# A minibinder against a bacterial Mor domain protein

The target is a bacterial protein containing a Mor transcription activator domain. The site under study combines a helical stretch, an exposed loop and the helix that follows that loop, and is rich in lysine and arginine.

Target sequence: MSYKKAEDILPIEVIELIQKYIDGQCIYIPKKDENKLSWGSNTSTKETLKIRNKNIYKDYLAGMKIKAIAEKYFLSMKSIERIVLQEKRAVLERN

Starting binder, 83 residues: GEDEEEVVRELMADVADALEEISPDEPPSPAMAARYDHTLSLLEQAASSEAKRRFFRELREMLQDPENRMLAKEIFERYLRAQ

Folding the sequences together gives this model.
Amino acid sequence: MSYKKAEDILPIEVIELIQKYIDGQCIYIPKKDENKLSWGSNTSTKETLKIRNKNIYKDYLAGMKIKAIAEKYFLSMKSIERIVLQEKRAVLERN
Amino acid sequence: GEDEEEVVRELMADVADALEEISPDEPPSPAMAARYDHTLSLLEQAASSEAKRRFFRELREMLQDPENRMLAKEIFERYLRAQ
């Protein structure tokens, strides 16, 4: 069972506060995850993307499943598959 | 510049990959919607032209509305082919 009820997780006081903004609906609460891409002040956007893609490939080679990588990097599984293929081809072309 | 165009192209591919999972019969999960919305926000921030930033911002707004979601997907796909 993958569903979670708010009342099983959150105190009633928090639920009541949430209900002032939204009730009777599903909401997504973002993961607290340092791997969610953002544009940093210390690194160019091009370099930031290159680092992300290299780290994705590193995790793939370490045996991490595509679905888990997609969750870690906040991307679709199709994006992970595309990026892995791109990185693999880039490695082969360096030979 | 050329570096900016490369970044924008990469992010557009990320969005296109996510949007392929959207259909009239199967709306995106909240998690998937959050992912393509986040990637579109990165696109908006990376784009140098105000016209492009406005386009991505409006696309984000349309994708949040179930009535406009499939139209937004079609508009994005057409934009991508024109690039």

Every structure and outcome described here is computed, and none has been measured.

In the starting model, binder helix 1 runs from target Lys46 and Leu49 to target Lys78 and Arg82, presenting acidic side chains to this basic surface. Helix 2 lies against target Tyr28, Trp39 and the Phe74–Ser76 loop. Each candidate is compared with the template, the best design up to that point.

## The face around target Lys46

The first candidate, p.Glu6Tyr + p.Gln45Tyr, is predicted to stabilize the complex. Binder Glu6 forms a salt bridge with target Lys46, whereas Tyr6 lies against both Lys46 and Lys50, whose long aliphatic stems can suit an aromatic ring. On helix 2, Gln45 rests on target Trp39, but Tyr45 only grazes target Leu37 and Ser38. Binder Asp3 also gains contacts with target Asn42 and Thr43. Tyr6 seems the likelier contributor, although the pairing cannot establish this. Both edits enter the template.

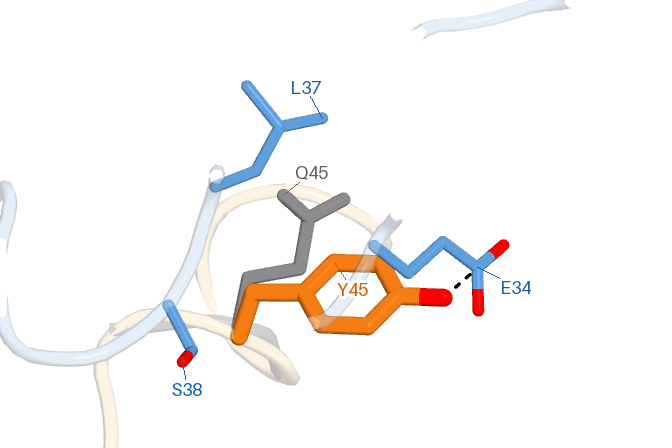
Position 45 in p.Gln45Tyr beside target Glu34, Leu37 and Ser38, with the old side chain gray, the new one orange and target residues blue. Each close-up shows one of several predicted models, with close polar atoms joined by dashes; the discussion ignores those that don't recur across predictions.

With p.Asp3Leu + p.Val7Phe, the prediction is a severe impairment of binding, and no reliable arrangement of the chains emerges. In the template, binder Asp3 pairs with target Lys46 and hydrogen-bonds to Thr43, while binder Val7 nestles against target Thr45, Lys46 and Leu49. Leucine cannot make those polar bonds, and phenylalanine may be too bulky for the valine's place.

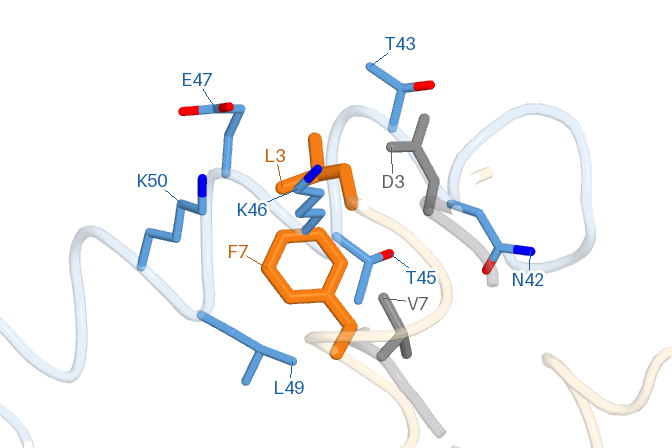
The p.Asp3Leu + p.Val7Phe variant laid onto the template pose, near target Thr43, Thr45, Lys46 and Leu49.

The pair p.Tyr6Glu + p.Val7Ala is predicted to destabilize the complex greatly. Again the binder cannot be placed with confidence. Removing the ring and trimming the valine plausibly leaves too little nonpolar surface to cover target Lys46, Leu49 and Lys50.

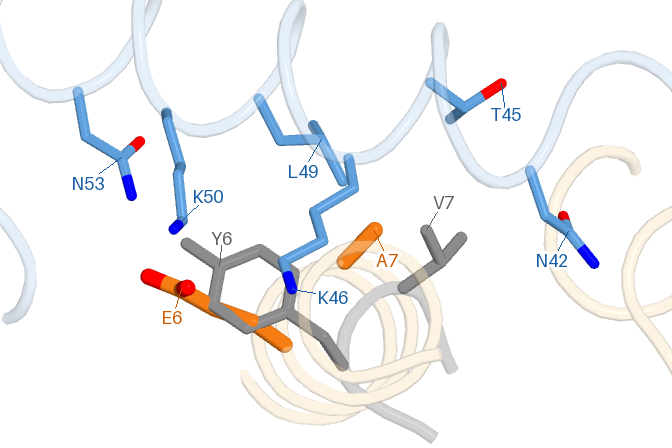
The p.Tyr6Glu + p.Val7Ala variant laid onto the template pose, near target Lys46, Leu49 and Lys50.

## The loop from target Phe74 to Ser76

Next, p.Glu5Arg + p.Thr39Gln is predicted to improve binding. Binder position 5 has no persistent contact with the target before or after. On helix 2, Thr39 likewise has none, but the longer Gln39 hydrogen-bonds to the backbone of target Phe74. The binder resettles, and its Asp3 leaves target Asn42 and Thr43. The new hydrogen bond is the most visible explanation, though an indirect effect of Arg5 remains possible. This candidate becomes the template.

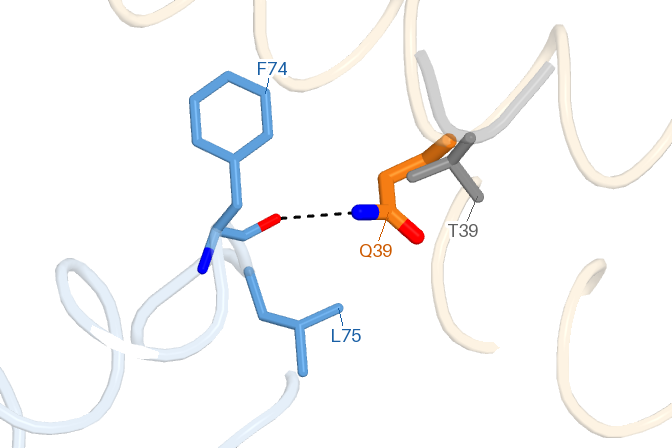
The p.Thr39Gln edit beside target Phe74 and Leu75, with the old binder laid onto the new pose.

Binding is predicted to be impaired by p.Ala13Gln + p.Ala18Leu. Binder Gln13 touches target Arg82 as the alanine does. Binder Ala18 only brushes target Ser76, whereas Leu18 meets both Leu75 and Ser76. The binder moves, however, and its Tyr6, Val7 and Glu10 lose contact with target Lys50, Leu49 and Arg82, respectively. Added bulk in the middle of helix 1 may lever its first turns away.

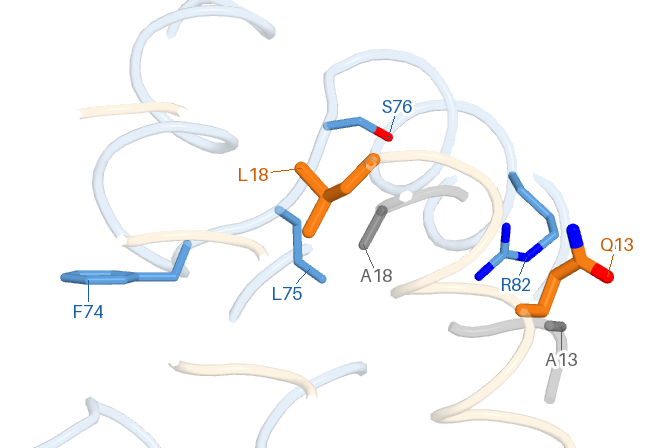
The p.Ala13Gln + p.Ala18Leu edits with target Phe74, Leu75, Ser76 and Arg82.

For p.Ala18Leu + p.Arg35Ala, the predicted destabilization of the complex is large. Binder Leu18 again reaches target Leu75 and Ser76, but on helix 2, where Arg35 spans target Phe74 through Ser76, Ala35 touches only Phe74. Binder Ala13, Asp17 and Glu20 also lose contacts with the target's Lys78–Arg82 stretch. The leucine apparently cannot replace the arginine's coverage of the loop.

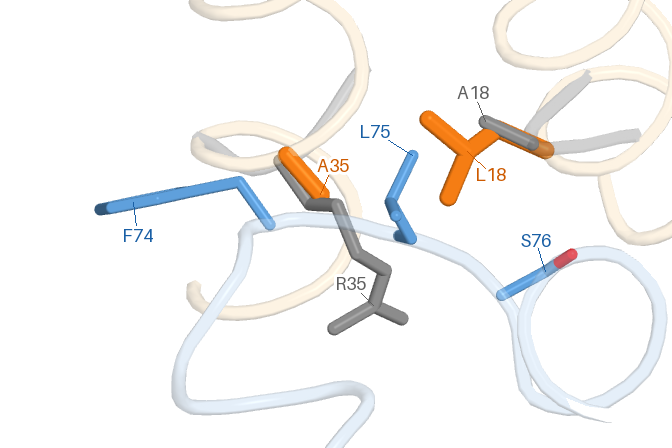
The p.Ala18Leu + p.Arg35Ala edits near target Phe74, Leu75 and Ser76, with the old binder laid onto the new pose.

Combining p.Arg35Ala + p.Glu61Ala is predicted to impair binding. Binder position 61, on helix 3, stays clear of the target in both forms. Ala35 again gives up target Leu75 and Ser76, and binder His38 and Gln39 lose their hold on target Phe74. This suggests that the long arginine helps seat helix 2 on the loop.

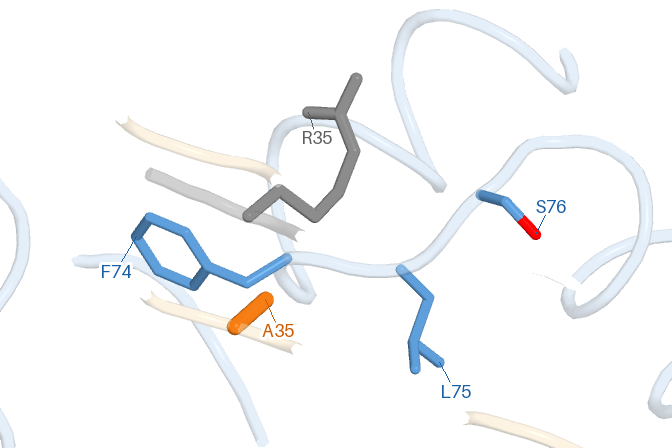
The p.Arg35Ala edit beside target Phe74, Leu75 and Ser76.

## Helix 1 along target Leu49 and Arg82

The candidate p.Tyr6Glu + p.Ala13Glu is predicted to destabilize the complex sharply. It yields no dependable binding geometry. The edits remove the binder's ring from target Lys46 and Lys50 and replace the alanine beside target Arg82. Two more acids might seem suited to these basic residues, but charge matching evidently does not suffice.

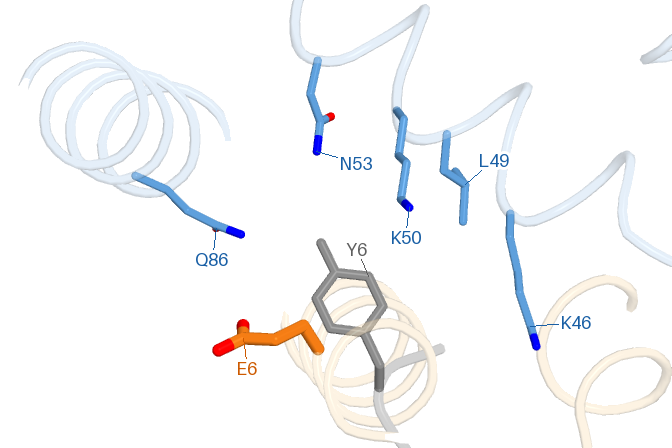
The p.Tyr6Glu edit near target Lys46, Leu49, Lys50 and Asn53.

Applied to the template that now carries Arg5 and Gln39, p.Tyr6Glu + p.Val7Ala is predicted to impair binding severely. This time a displaced pose is obtained. Binder Glu6 finds no lasting partner, and Ala7 keeps target Thr45 and Lys46 but loses Ser44 and Leu49. Binder Glu10 also loses its salt bridge to target Arg82, suggesting that loosening one end disturbs the helix farther along.

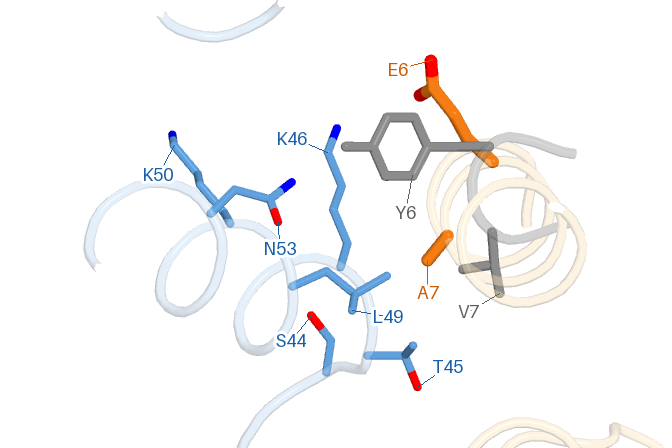
The p.Tyr6Glu + p.Val7Ala edits with target Ser44, Thr45, Lys46, Leu49 and Lys50.

A less stable complex is predicted for p.Tyr6Glu + p.Leu11Tyr. Binder Glu6 recovers the salt bridge to target Lys46 but does not reach Lys50, and binder Tyr11 contacts target Leu49 just as the leucine does. The ring at position 11 thus adds no partner to offset the one lost at position 6. The penalty is milder than in the other Glu6 reversions, which alter Val7 or Ala13 as well.

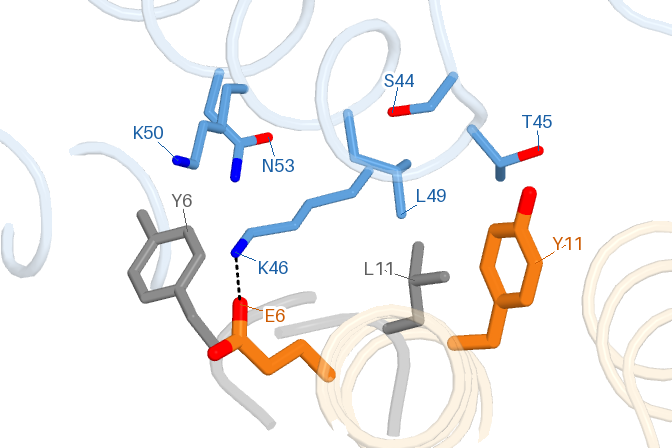
The p.Tyr6Glu + p.Leu11Tyr edits with target Lys46, Leu49 and Lys50.

## The two helices across the site

The edits p.Glu21Tyr + p.His38Met are predicted to impair binding. At the far end of helix 1, Tyr21 keeps the glutamate's contact with target Ser76 and adds contact with Lys78, including a backbone hydrogen bond. Binder Met38 touches target Phe74, as the histidine does. Yet the binder shifts and its Gln39 loses the bond to Phe74, which may outweigh the gains.

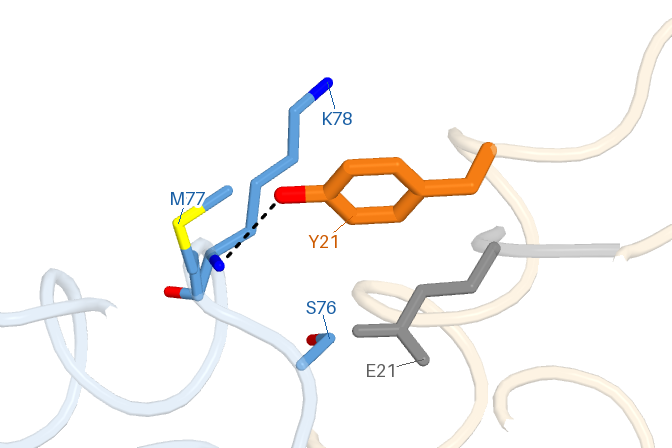
The p.Glu21Tyr edit beside target Ser76, Met77 and Lys78.

In p.Tyr6Trp + p.Ala34Phe, the larger side chains are predicted to destabilize the complex. Binder Trp6 adds target Leu49 to the two lysines, and binder Phe34 lies firmly against target Phe74, which the alanine only skims. Meanwhile, binder Val7 loses Leu49. The indole may crowd out its neighbor, although Phe34 could equally be responsible for the outcome.

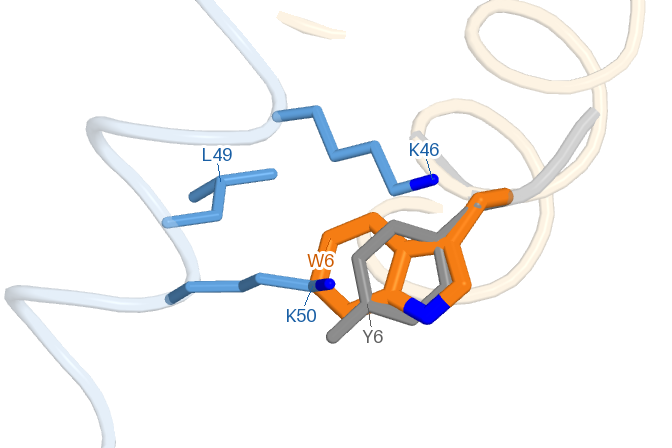
The p.Tyr6Trp edit near target Lys46, Leu49 and Lys50, with the old binder laid onto the new pose.

Prediction for p.Val7Ala + p.His38Ile points to heavily impaired binding, with no trustworthy placement of the binder. In the template, Val7 fits against target Ser44, Thr45, Lys46 and Leu49, and His38 against target Phe74. Altering both may loosen the two helices at once.

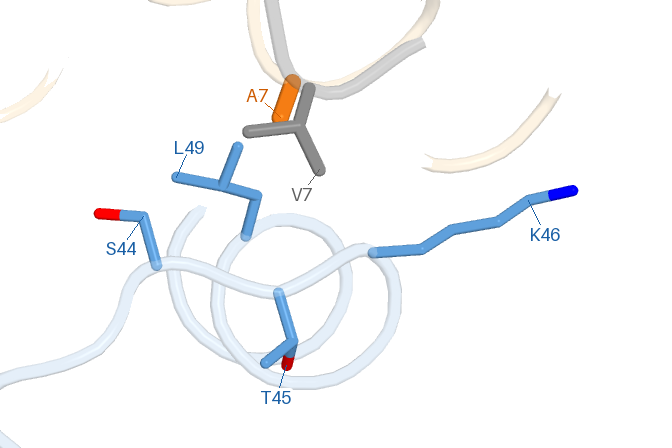
The p.Val7Ala edit laid onto the template pose, near target Ser44, Thr45, Lys46 and Leu49.

The combination p.Val7Asn + p.Ala13Lys is predicted to destabilize the complex greatly. Polar Asn7 leaves the valine's niche, touching target Thr48 and hydrogen-bonding to the backbone of Leu49. Binder Lys13 brings a positive charge close to target Arg82, where repulsion is likely. Helix 1 slides, and its Asp3 and Tyr6 both abandon target Lys46.

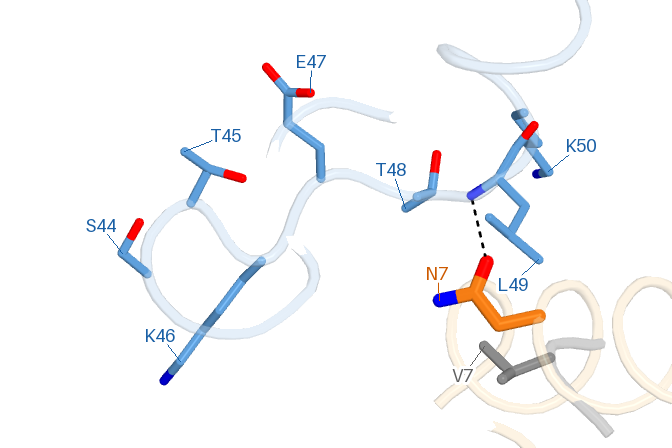
The p.Val7Asn edit beside the target segment from Ser44 to Lys50.

With p.Met12Leu + p.Gln39Ser, binding is predicted to be strongly impaired. Binder position 12 makes no sustained target contact with either residue. Binder Ser39 loses the hydrogen bond to target Phe74, probably because serine, like the original threonine, is too short. An effect of Leu12 on the binder's own fold cannot be excluded.

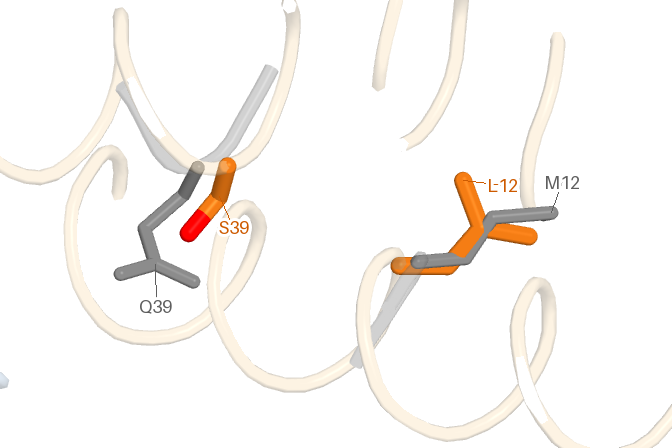
The p.Met12Leu + p.Gln39Ser edits, with the old binder laid onto the new pose and no target residue near enough to draw.

A large destabilization of the complex is predicted for p.Val7Ala + p.Ala13Gln. Binder Gln13 retains contact with target Arg82, but Ala7 again loses target Ser44 and Leu49. Binder Tyr6, although unedited, comes away from both target lysines. The valine may therefore help position the neighboring ring.

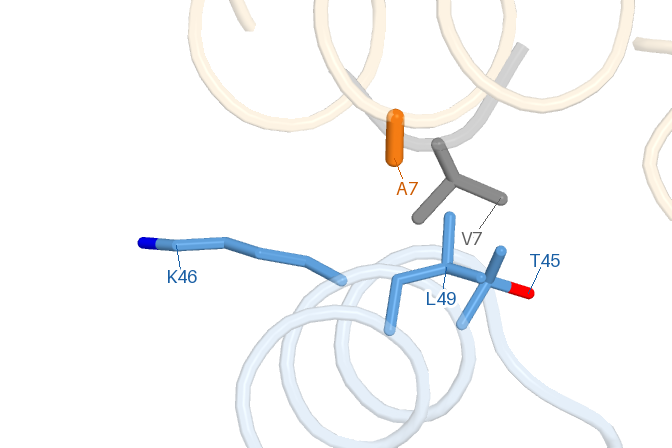
The p.Val7Ala edit near target Thr45, Lys46 and Leu49, with the old binder laid onto the new pose.

The pair p.Ala13Glu + p.Gln39His is predicted to impair binding severely. Binder Glu13 touches target Arg82, as the alanine does, without forming a salt bridge. Binder His39 preserves the hydrogen bond to target Phe74 and adds contact with Leu75. Although the binder moves, these contacts do not explain the result, and the hydrogen bond alone is clearly no guarantee.

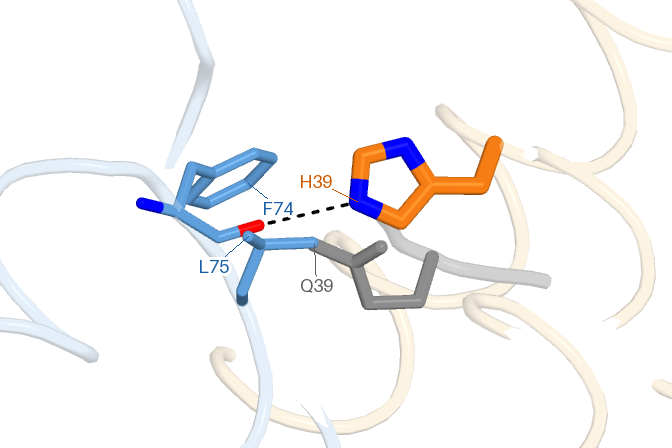
The p.Gln39His edit beside target Phe74 and Leu75.

## The interface as a whole

The best design is the template carrying p.Glu5Arg + p.Glu6Tyr + p.Thr39Gln + p.Gln45Tyr. It is predicted to bind far better than the starting design, and its interface is modelled with confidence.

Final sequence: GEDERYVVRELMADVADALEEISPDEPPSPAMAARYDHQLSLLEYAASSEAKRRFFRELREMLQDPENRMLAKEIFERYLRAQ

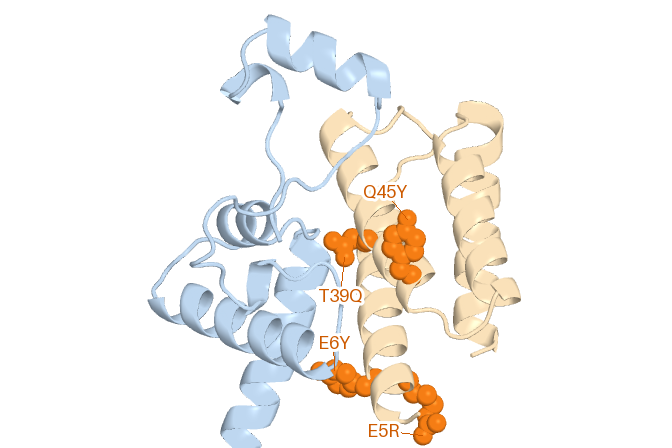
The whole final complex, with the target pale blue, the binder pale orange and side chains that differ from the start as orange spheres.

Because every candidate pairs two edits, the preferences at single positions remain inferences. On helix 1, the predictions favor Tyr6 across target Lys46 and Lys50, and the compact, branched Val7 against target Ser44, Thr45, Lys46 and Leu49, with binder Leu11 also covering Leu49. Acidic side chains meet the basic surface: binder Asp3 pairs with target Lys46, Glu10 and Asp17 with Arg82, Asp14 with Arg52 and Arg82, and Glu20 with Lys78. Of these, only Asp3 is edited, so the rest are supported by the modelled structure alone.

On helix 2, the predictions favor a long Arg35 across the target's Phe74–Ser76 loop, His38 against Phe74, and Gln39 reaching that residue's backbone. They disfavor returning binder position 6 to glutamate, making position 7 smaller, larger or polar, and shortening positions 35 or 39. Extra bulk also fares poorly in the combinations tried, especially at positions 13 and 18, where alanine remains the favored side chain.